The site on the Bacillota tail terminator posed a problem of mixed chemistry: a binder had to cover nonpolar side chains on a set of strands while accommodating charged and polar groups, both there and in the surrounding loops. The starting point was a helical minibinder of 85 residues. All complexes described here were modeled, and the binding outcomes are predictions drawn from them, not measurements.

Target sequence: MITPVLLVDELRDFIEPIVQNYWLETNMGTSKPPQVITGYLPPKDPTKEDPDFPFVIVRLSDGTDEQDGATITVHIIVGAYSRDSQQGWKDVANVIQRIWTELFKRRTIGNKFRVEYPMKFEIPEDQPYPHWVGIMTTTWTVAHPVLEPALEGIDYE

Starting binder sequence: SIVEYYKGSPMGVFIQFLIKNIPEEKLDELDRMNDPKAVYKYLKEITKDNKALKIYLEIFSEEAMPQFIVVYKAFYKKYLEEQGR

Structure prediction before any mutation:
């Protein structure tokens, strides 16, 4: 049985290299790629020096199992820090656009999960400056649990 | 302090934006609450019409509500002191 938790882990592994080259501002005067997290942000740890922003969170939202296959909804939440009050939203938008492009170019993750149209995103106009957030809503289909074996290696010559 | 430690974190940002955008009567009610499940339900209700607040709340699970309660009360106390209250 294919589980929604597997999709979330595969999606994190797909996204992490996509965002690795995005060096985004932190509130500590440094820059780093967004950390990619499944589930929830852990409680802030006073022994850690790393800033919490920027981030990408892969969140399982819901799923259904239908006669013709399973459908899973996953939210992808992007957070960024930017002191550019006019253009700071672009850091979130650029990350979302890159993830969107790579998902729909690839279409299939983990050999089992297919992203479907429509993909939705939202970047609120009113944001807690200098912190910016946006969310992607993605829909995935999953093959029914019983899959036919591949016919690889069959030679009819 | 709690406020200084959390103010740049996602939870601190959420709380600061909550205090800025939610009517004070609801902030007072939230300040009186101590049950994590009730707090999580109330947060969903009072943030439902603010797009950014909804996104921030989705970052957190119900298990984060004990921490939220402690941090929120520290921020709200400081807010009230700055208002002369």
């Amino acid at each position: 049985m294919i589980t929604p938790v597997l999709l979330v882990d595969e999606l994190r592994d797909f996204i992490e290299p996509i965002v690795q080259n995005y060096w985004l501002e932190t509130n500590m005067g440094t820059s780093k790629p967004p950390q990619v997290i499944t589930g929830y942000l852990p409680p802030k740890d006073p022994t850690k020096e790393d800033p919490d922003f920027p981030f990408v969170i892969v969140r399982l939202s819901d799923g259904t199992d239908e006669q013709d296959g399973a459908t899973i909804t996953v939210h992808i939440i992007v957070g960024a820090y930017s002191r550019d009050s006019q253009q700071g939203w672009k850091d979130v938008a650029n990350v979302i656009q890159r993830i969107w492009t790579e998902l729909f170019k690839r279409r299939t993750i983990g050999n089992k999960f297919r992203v479907e149209y429509p993909m939705k995103f939202e970047i609120p106009e009113d944001q807690p400056y200098p912190h910016w957030v946006g969310i992607m809503t993605t829909t995935w289909t999953v093959a029914h649990p019983v899959l036919e074996p591949a016919l690889e290696g069959i030679d009819y010559e | 302090s709690i406020v200084e430690y959390y103010k740049g974190s996602p939870m601190g940002v959420f709380i600061q934006f909550l205090i800025k955008n939610i009517p004070e009567e609801k902030l007072d009610e939230l300040d009186r609450m101590n049950d994590p499940k009730a707090v999580y339900k109330y947060l969903k209700e009072i943030t439902k019409d603010n797009k950014a607040l909804k996104i921030y709340l989705e970052i957190f699970s119900e298990e984060a509500m004990p921490q939220f309660i402690v941090v929120y009360k520290a921020f709200y106390k400081k807010y009230l002191e700055e208002q002369g209250r």

Each design was made by editing the template, the best binder up to that point, and was compared with it.

## Design 1

I55L changed an isoleucine in binder helix 5 that lay against target Pro124, Val133, Gly134 and Ile135. The design ranked lower and was set aside. Leucine kept those contacts and reached target Ile77, but binder Ile59 lost Ile77 and binder Glu58 lost its hydrogen bond to target His75. Moving the side-chain branch probably disturbed the neighbors' fit.

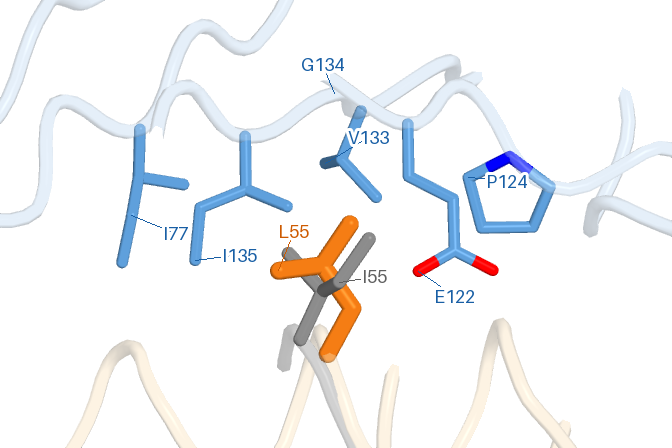
The I55L edit near target Ile77, Pro124, Val133 and Ile135, with the old side chain gray, the new one orange and target residues blue. Dashes in these pictures mark polar contacts in a single prediction; the discussion ignores those that don't recur across predictions.

## Design 2

G8D replaced a binder loop glycine that only grazed target Asn27, Phe53 and His131. The result was expected to be a stronger binder and became the template. Asp8 rested against Asn27 and His131 and hydrogen-bonded to both, suggesting that its carboxylate engaged polar partners glycine had left unused.

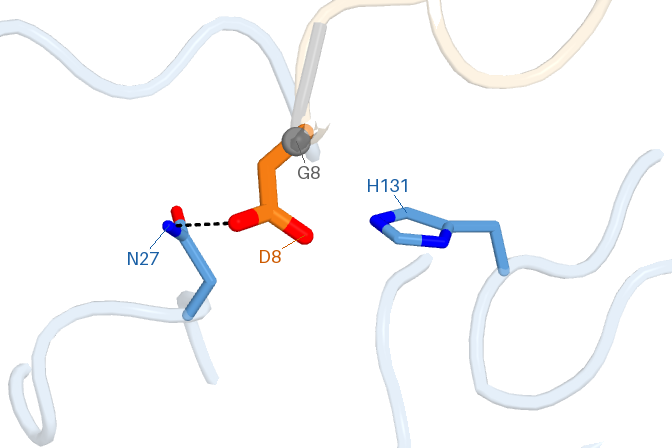
The G8D edit with target Asn27 and His131.

## Design 3

Y5F, Y56H and E63V were combined. Binder Tyr5, in helix 1, had touched target Lys44 and Pro46 and hydrogen-bonded to the Asp45 backbone. Tyr56 had covered target Phe53, Pro128 and Val133, while Glu63 had no stable contact. By the model, this design was less likely to bind. Phe5 lost the hydrogen bond, His56 lost Phe53, and Val63 stayed off the interface. Either loss may have contributed, as may the broken bond between binder Asp8 and target His131.

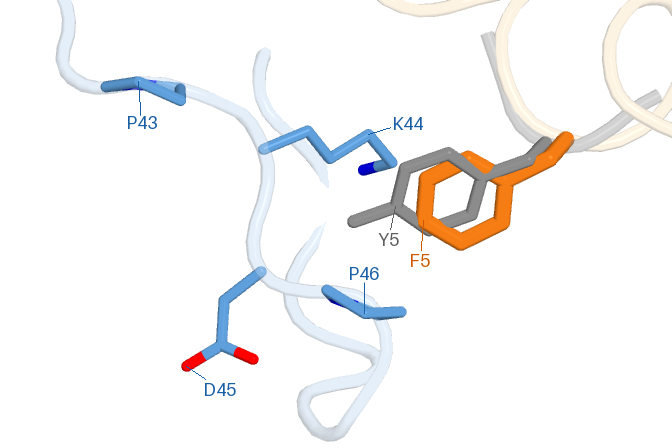
The Y5F edit beside target Lys44, Asp45 and Pro46.

## Design 4

P10Y, K51I and I55W altered helices 2 and 5. Binder Pro10 had met target Leu41, Asp52 and Phe53, Lys51 had formed a salt bridge with target Glu122, and Ile55 had occupied the patch around target Val133. The combination ranked far lower. Tyr10 exchanged Leu41 and Asp52 for target His131, Ile51 could not pair with Glu122, and Trp55 shifted toward target His75 and Ile77. Two bulky rings and a lost charge pair plausibly spoiled the fit.

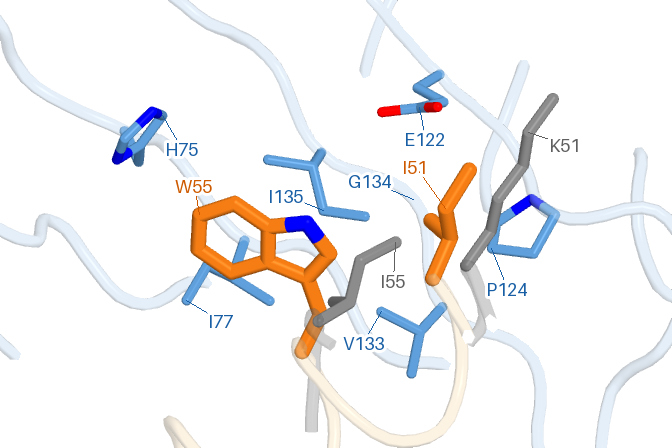
The I55W and K51I edits among target His75, Ile77, Glu122, Pro124 and Ile135.

## Design 5

Y5N, K51H and I55M replaced the binder's tyrosine on the target Lys44–Pro46 loop, its lysine paired with Glu122 and its isoleucine over Val133. A much weaker binder was expected. Asn5 touched only target Thr47 and His51 only Pro124, although Met55 kept the isoleucine's partners and added Glu122. The lost loop contacts and salt bridge were possible causes, but the edits could not be separated.

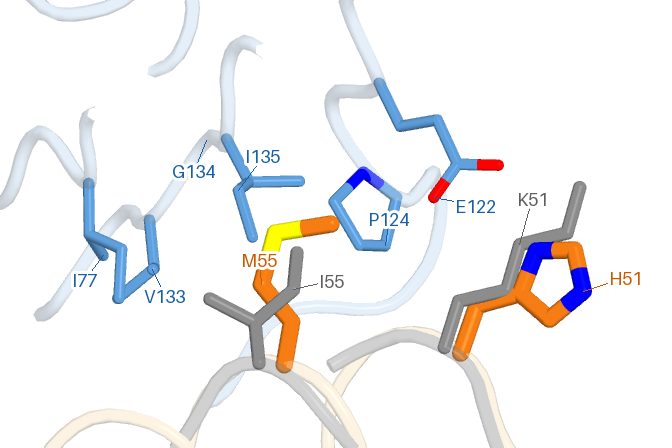
The I55M and K51H edits near target Glu122, Pro124, Val133 and Ile135.

## Design 6

D8L, F17K and S61D came together. Binder Asp8 had bonded to target Asn27 and His131, Phe17 in helix 2 had lain along target Asp126, Gln127 and Pro128, and loop residue Ser61 had brushed target Tyr40. The model made binding much less likely. Lys17 gained a salt bridge to Asp126 but left Gln127, and Asp61 touched Tyr40. Leu8 could form neither of aspartate's hydrogen bonds, a loss the new charge pair apparently did not offset.

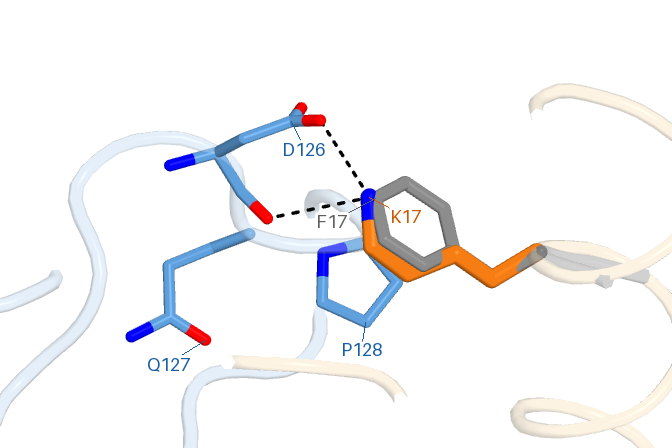
The F17K edit with target Asp126, Gln127 and Pro128.

## Design 7

D8Q, F17H and Q67M changed the binder's aspartate at target Asn27 and His131, its ring on the Asp126–Pro128 loop, and a helix 6 glutamine touching target Pro43. The design ranked about level with the template, which was retained. Gln8 still hydrogen-bonded to His131, His17 kept all of phenylalanine's partners, and Met67 lost steady contact. A polar group at 8 and a ring at 17 seemed to preserve what mattered.

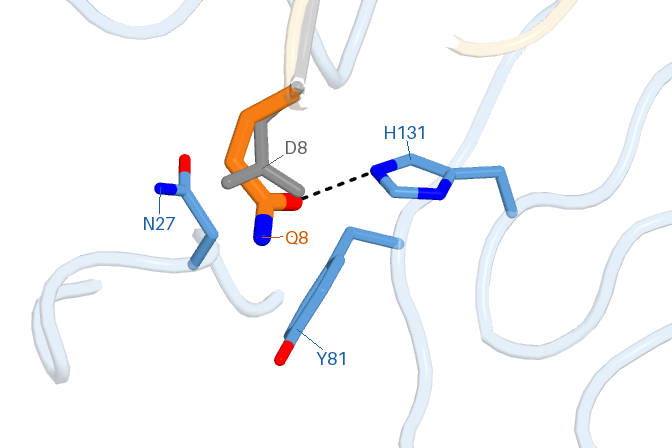
The D8Q edit with target Asn27, Tyr81 and His131.

## Design 8

D31S, A52V and I59L involved helices 3 and 5. Binder Asp31 had no lasting contact, Ala52 had touched only target Pro124, and Ile59 had sat among target Leu41, Phe55, Ile57 and Ile77. This design ranked higher, and all three edits entered the template. Val52 extended to target Gln127 and Pro128. Leu59 gave up Ile57 but formed a backbone-to-backbone hydrogen bond with Leu41, while Ser31 remained uninvolved. Binder Glu58 also gained a salt bridge to target Arg59, and Gln67 a bond to the target Lys44 backbone. Better seating of helix 5 was a reasonable explanation, though no edit was isolated.

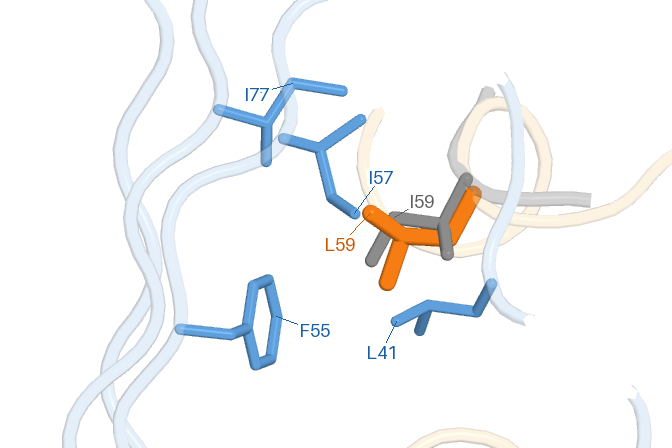
The I59L edit among target Leu41, Phe55, Ile57 and Ile77.

## Design 9

P10A, E58M and L59M followed. Binder Pro10 had touched target Leu41, Asp52 and Phe53, Glu58 had bonded to target Arg59 and His75, and Leu59 had nestled against target Leu41, Phe55 and Ile77. The design was about as likely to bind, by the model, so the template stood. Ala10 added a backbone hydrogen bond to Asp52, Met58 lay on target His75, Ile77 and Ile135, and Met59 kept the bond to Leu41. Nonpolar packing may have compensated for the lost salt bridge.

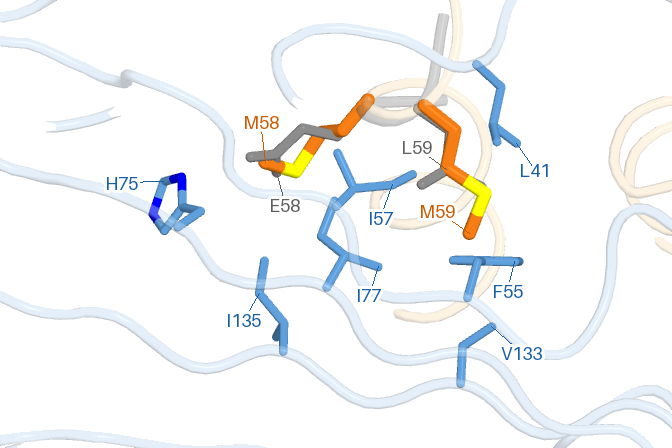
The L59M and E58M edits near target Leu41, Phe55, His75, Ile77 and Ile135.

## Design 10

Y5M, Y6R and I55L replaced both helix 1 tyrosines, which had rested on target Lys44, and the isoleucine over target Pro124, Val133 and Ile135. The design was expected to be a far weaker binder. Met5 made no stable contact, and Arg6 placed a positive charge beside Lys44. Leu55 kept its partners, but binder Glu58 again lost its bond to target His75. The helix 1 changes probably added to the cost seen for leucine alone.

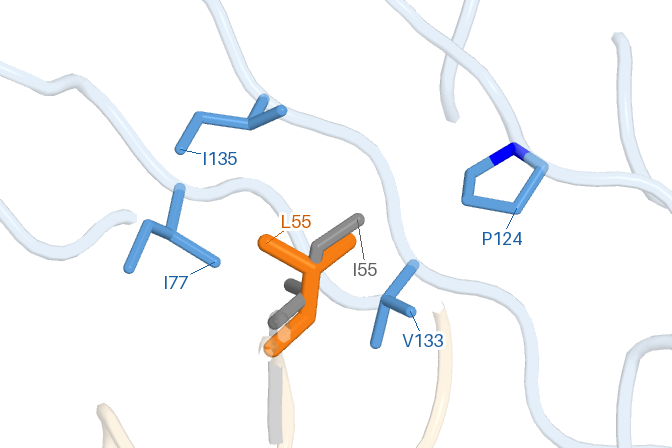
The I55L edit with target Ile77, Pro124, Val133 and Ile135.

## Design 11

V13L, F17Y and E58N were made together. Binder Val13, in helix 2, had touched target Pro128 and His131, Phe17 the Asp126–Pro128 loop, and Glu58 target Arg59, His75 and Ile77. The ranking fell sharply. Leu13 traded Pro128 for target Phe53, Tyr17 hydrogen-bonded to Asp126, and Asn58 bonded to Arg59 but lost the salt bridge and His75. Binder Val52 also left Pro128 and Asp8 lost its His131 bond, suggesting a poorer fit around those target residues.

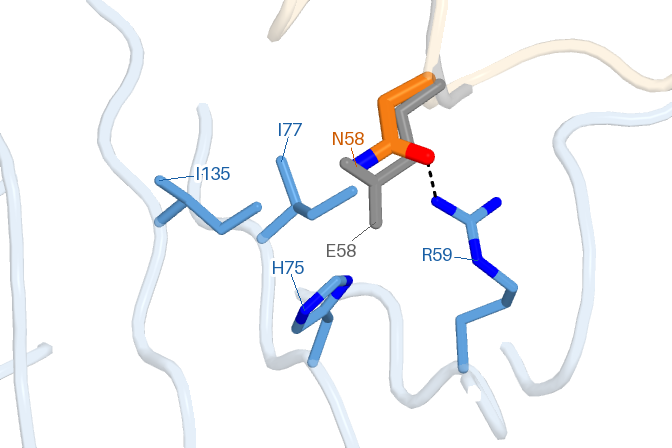
The E58N edit near target Arg59, His75 and Ile77.

## Design 12

S9G, K51G and Y56F changed the binder's loop serine on target Lys44, its lysine paired with Glu122, and its tyrosine on target Phe53, Pro128 and Val133. Binding became less likely, by the model. Phe56 retained all three partners, whereas both glycines made only glancing contact. Removing those side chains, and perhaps loosening the backbone, was the likelier cause.

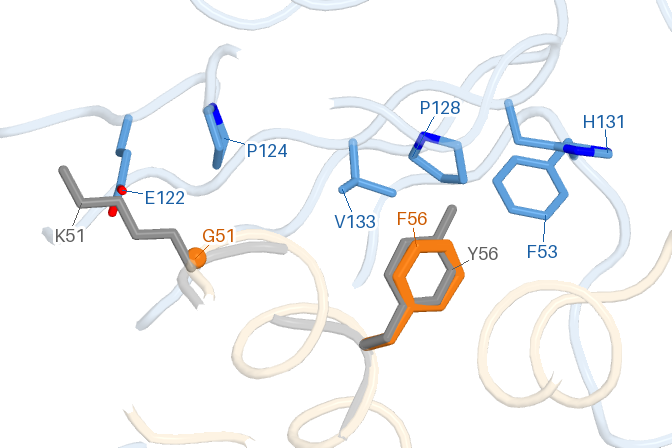
The Y56F and K51G edits near target Phe53, Glu122, Pro124, Pro128 and Val133.

## Design 13

V52Y enlarged the binder valine lying against target Pro124, Gln127 and Pro128. It ranked far below the template. Tyr52 added target Val133 and a hydrogen bond to Gln127, but binder Phe17, Lys51 and Tyr56 lost target Gln127, Pro124 and Phe53, respectively. The ring was probably too large, making its contacts at its neighbors' expense.

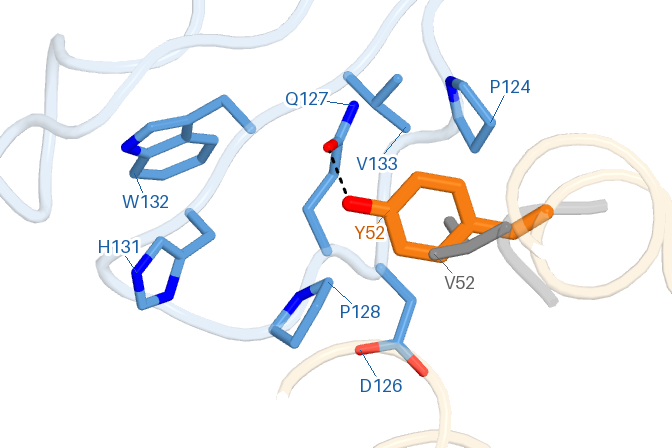
The V52Y edit among target Pro124, Gln127, Pro128 and Val133.

## Design 14

S9T, V52A and I55Y replaced binder residues that had touched, in turn, target Lys44, the Pro124–Pro128 loop, and Pro124, Val133 and Ile135. This was expected to be a much weaker binder. Thr9 kept Lys44, but Ala52 reached only Pro124. Tyr55 hydrogen-bonded to target Glu122, while binder Glu58 lost target His75. Too little bulk at 52 and too much at 55 may both have counted.

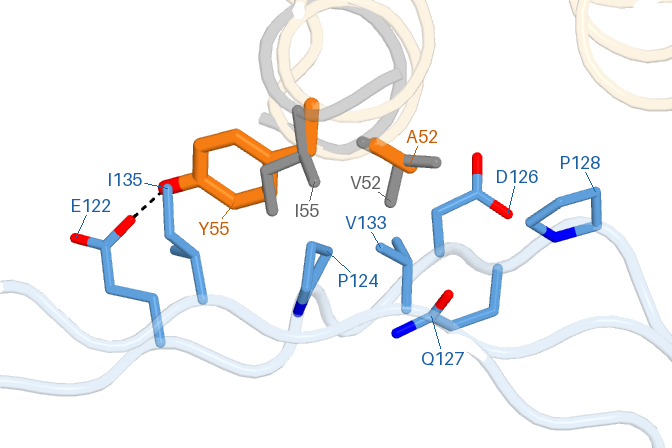
The I55Y and V52A edits near target Glu122, Pro124, Pro128, Val133 and Ile135.

## Design 15

Y56F, alone this time, removed the hydroxyl from the binder ring covering target Phe53, Pro128 and Val133. The ranking was essentially unchanged, and tyrosine was kept. Phe56 made the same contacts, implying that the hydroxyl mattered little and that the glycines accounted for the decline in design 12.

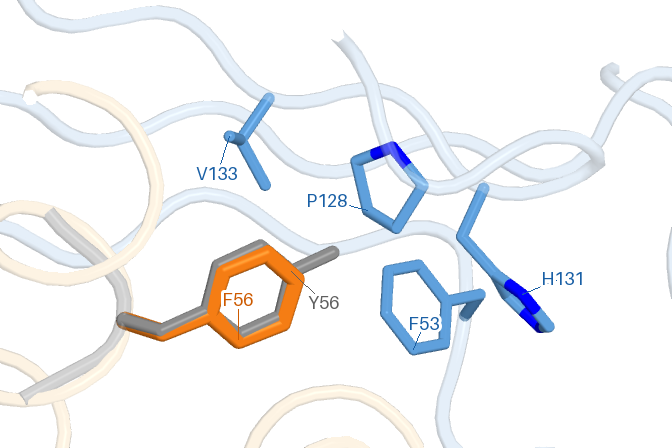
The Y56F edit with target Phe53, Pro128 and Val133.

## Design 16

D8N, L59E and S61Q altered the binder's aspartate at target Asn27 and His131, its leucine on target Leu41, Phe55 and Ile77, and its serine on Tyr40. The model judged this design less likely to bind. Asn8 formed neither hydrogen bond, Glu59 left Leu41 and Phe55, and Gln61 bonded to target Arg59 and the Leu60 backbone. The lost bonds and a charge in a nonpolar pocket plausibly outweighed those additions.

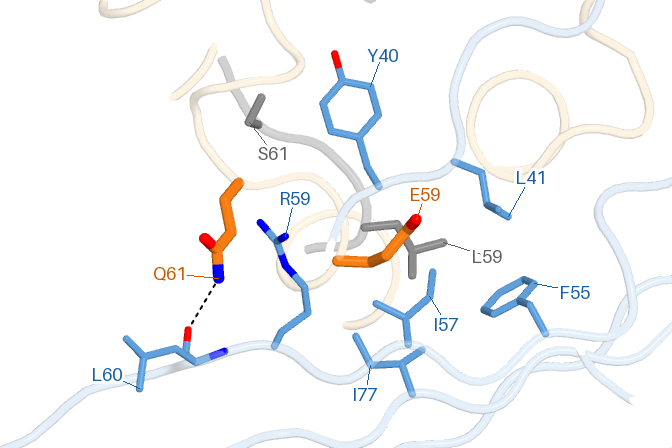
The L59E and S61Q edits near target Tyr40, Leu41, Phe55, Arg59 and Ile77.

## Design 17

V13S replaced the binder valine that touched target Pro128 and His131. A weaker binder was expected. Ser13 hydrogen-bonded to His131 but no longer reached Pro128, and binder Tyr56 lost target Phe53. The new bond apparently could not replace valine's nonpolar fit.

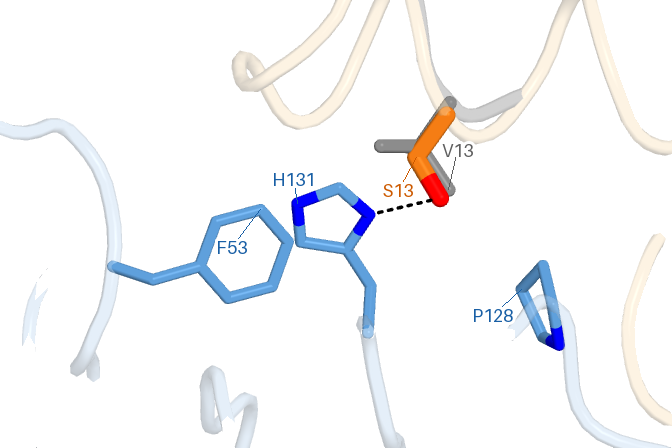
The V13S edit with target Phe53, Pro128 and His131.

## The final binder

The best was design 8, carrying G8D, D31S, A52V and I59L. It ranked far above the starting binder, and its interface was predicted with confidence.

Final binder sequence: SIVEYYKDSPMGVFIQFLIKNIPEEKLDELSRMNDPKAVYKYLKEITKDNKVLKIYLELFSEEAMPQFIVVYKAFYKKYLEEQGR

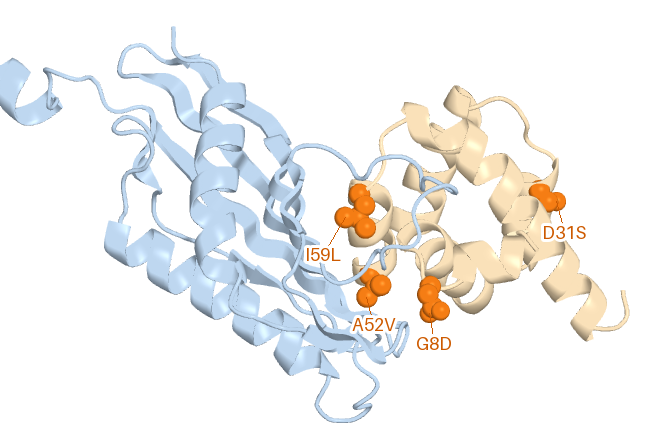
The final complex, with the target pale blue, the binder pale orange and side chains that differ from the start as orange spheres.

The predictions favored closely sized nonpolar side chains at the center of the interface: binder Val13 and Val52 against target Pro128, Ile55 over Val133 and Ile135, tyrosine or phenylalanine at 56 against Phe53, and leucine, or perhaps methionine, at 59 beside Leu41. At the edge, they favored a hydrogen-bonding side chain at binder position 8, preferably aspartate, for target Asn27 and His131.

Evidence from combined edits was less direct. It supported keeping binder Tyr5 on the target Lys44–Pro46 loop, Lys51 opposite Glu122, and phenylalanine or histidine at 17, with glutamate or methionine at 58. The predictions disfavored a bulky ring at 52, serine at 13 and every replacement tried at 55, and probably a charge at 59. New hydrogen bonds tended not to help when they came at the cost of existing packing.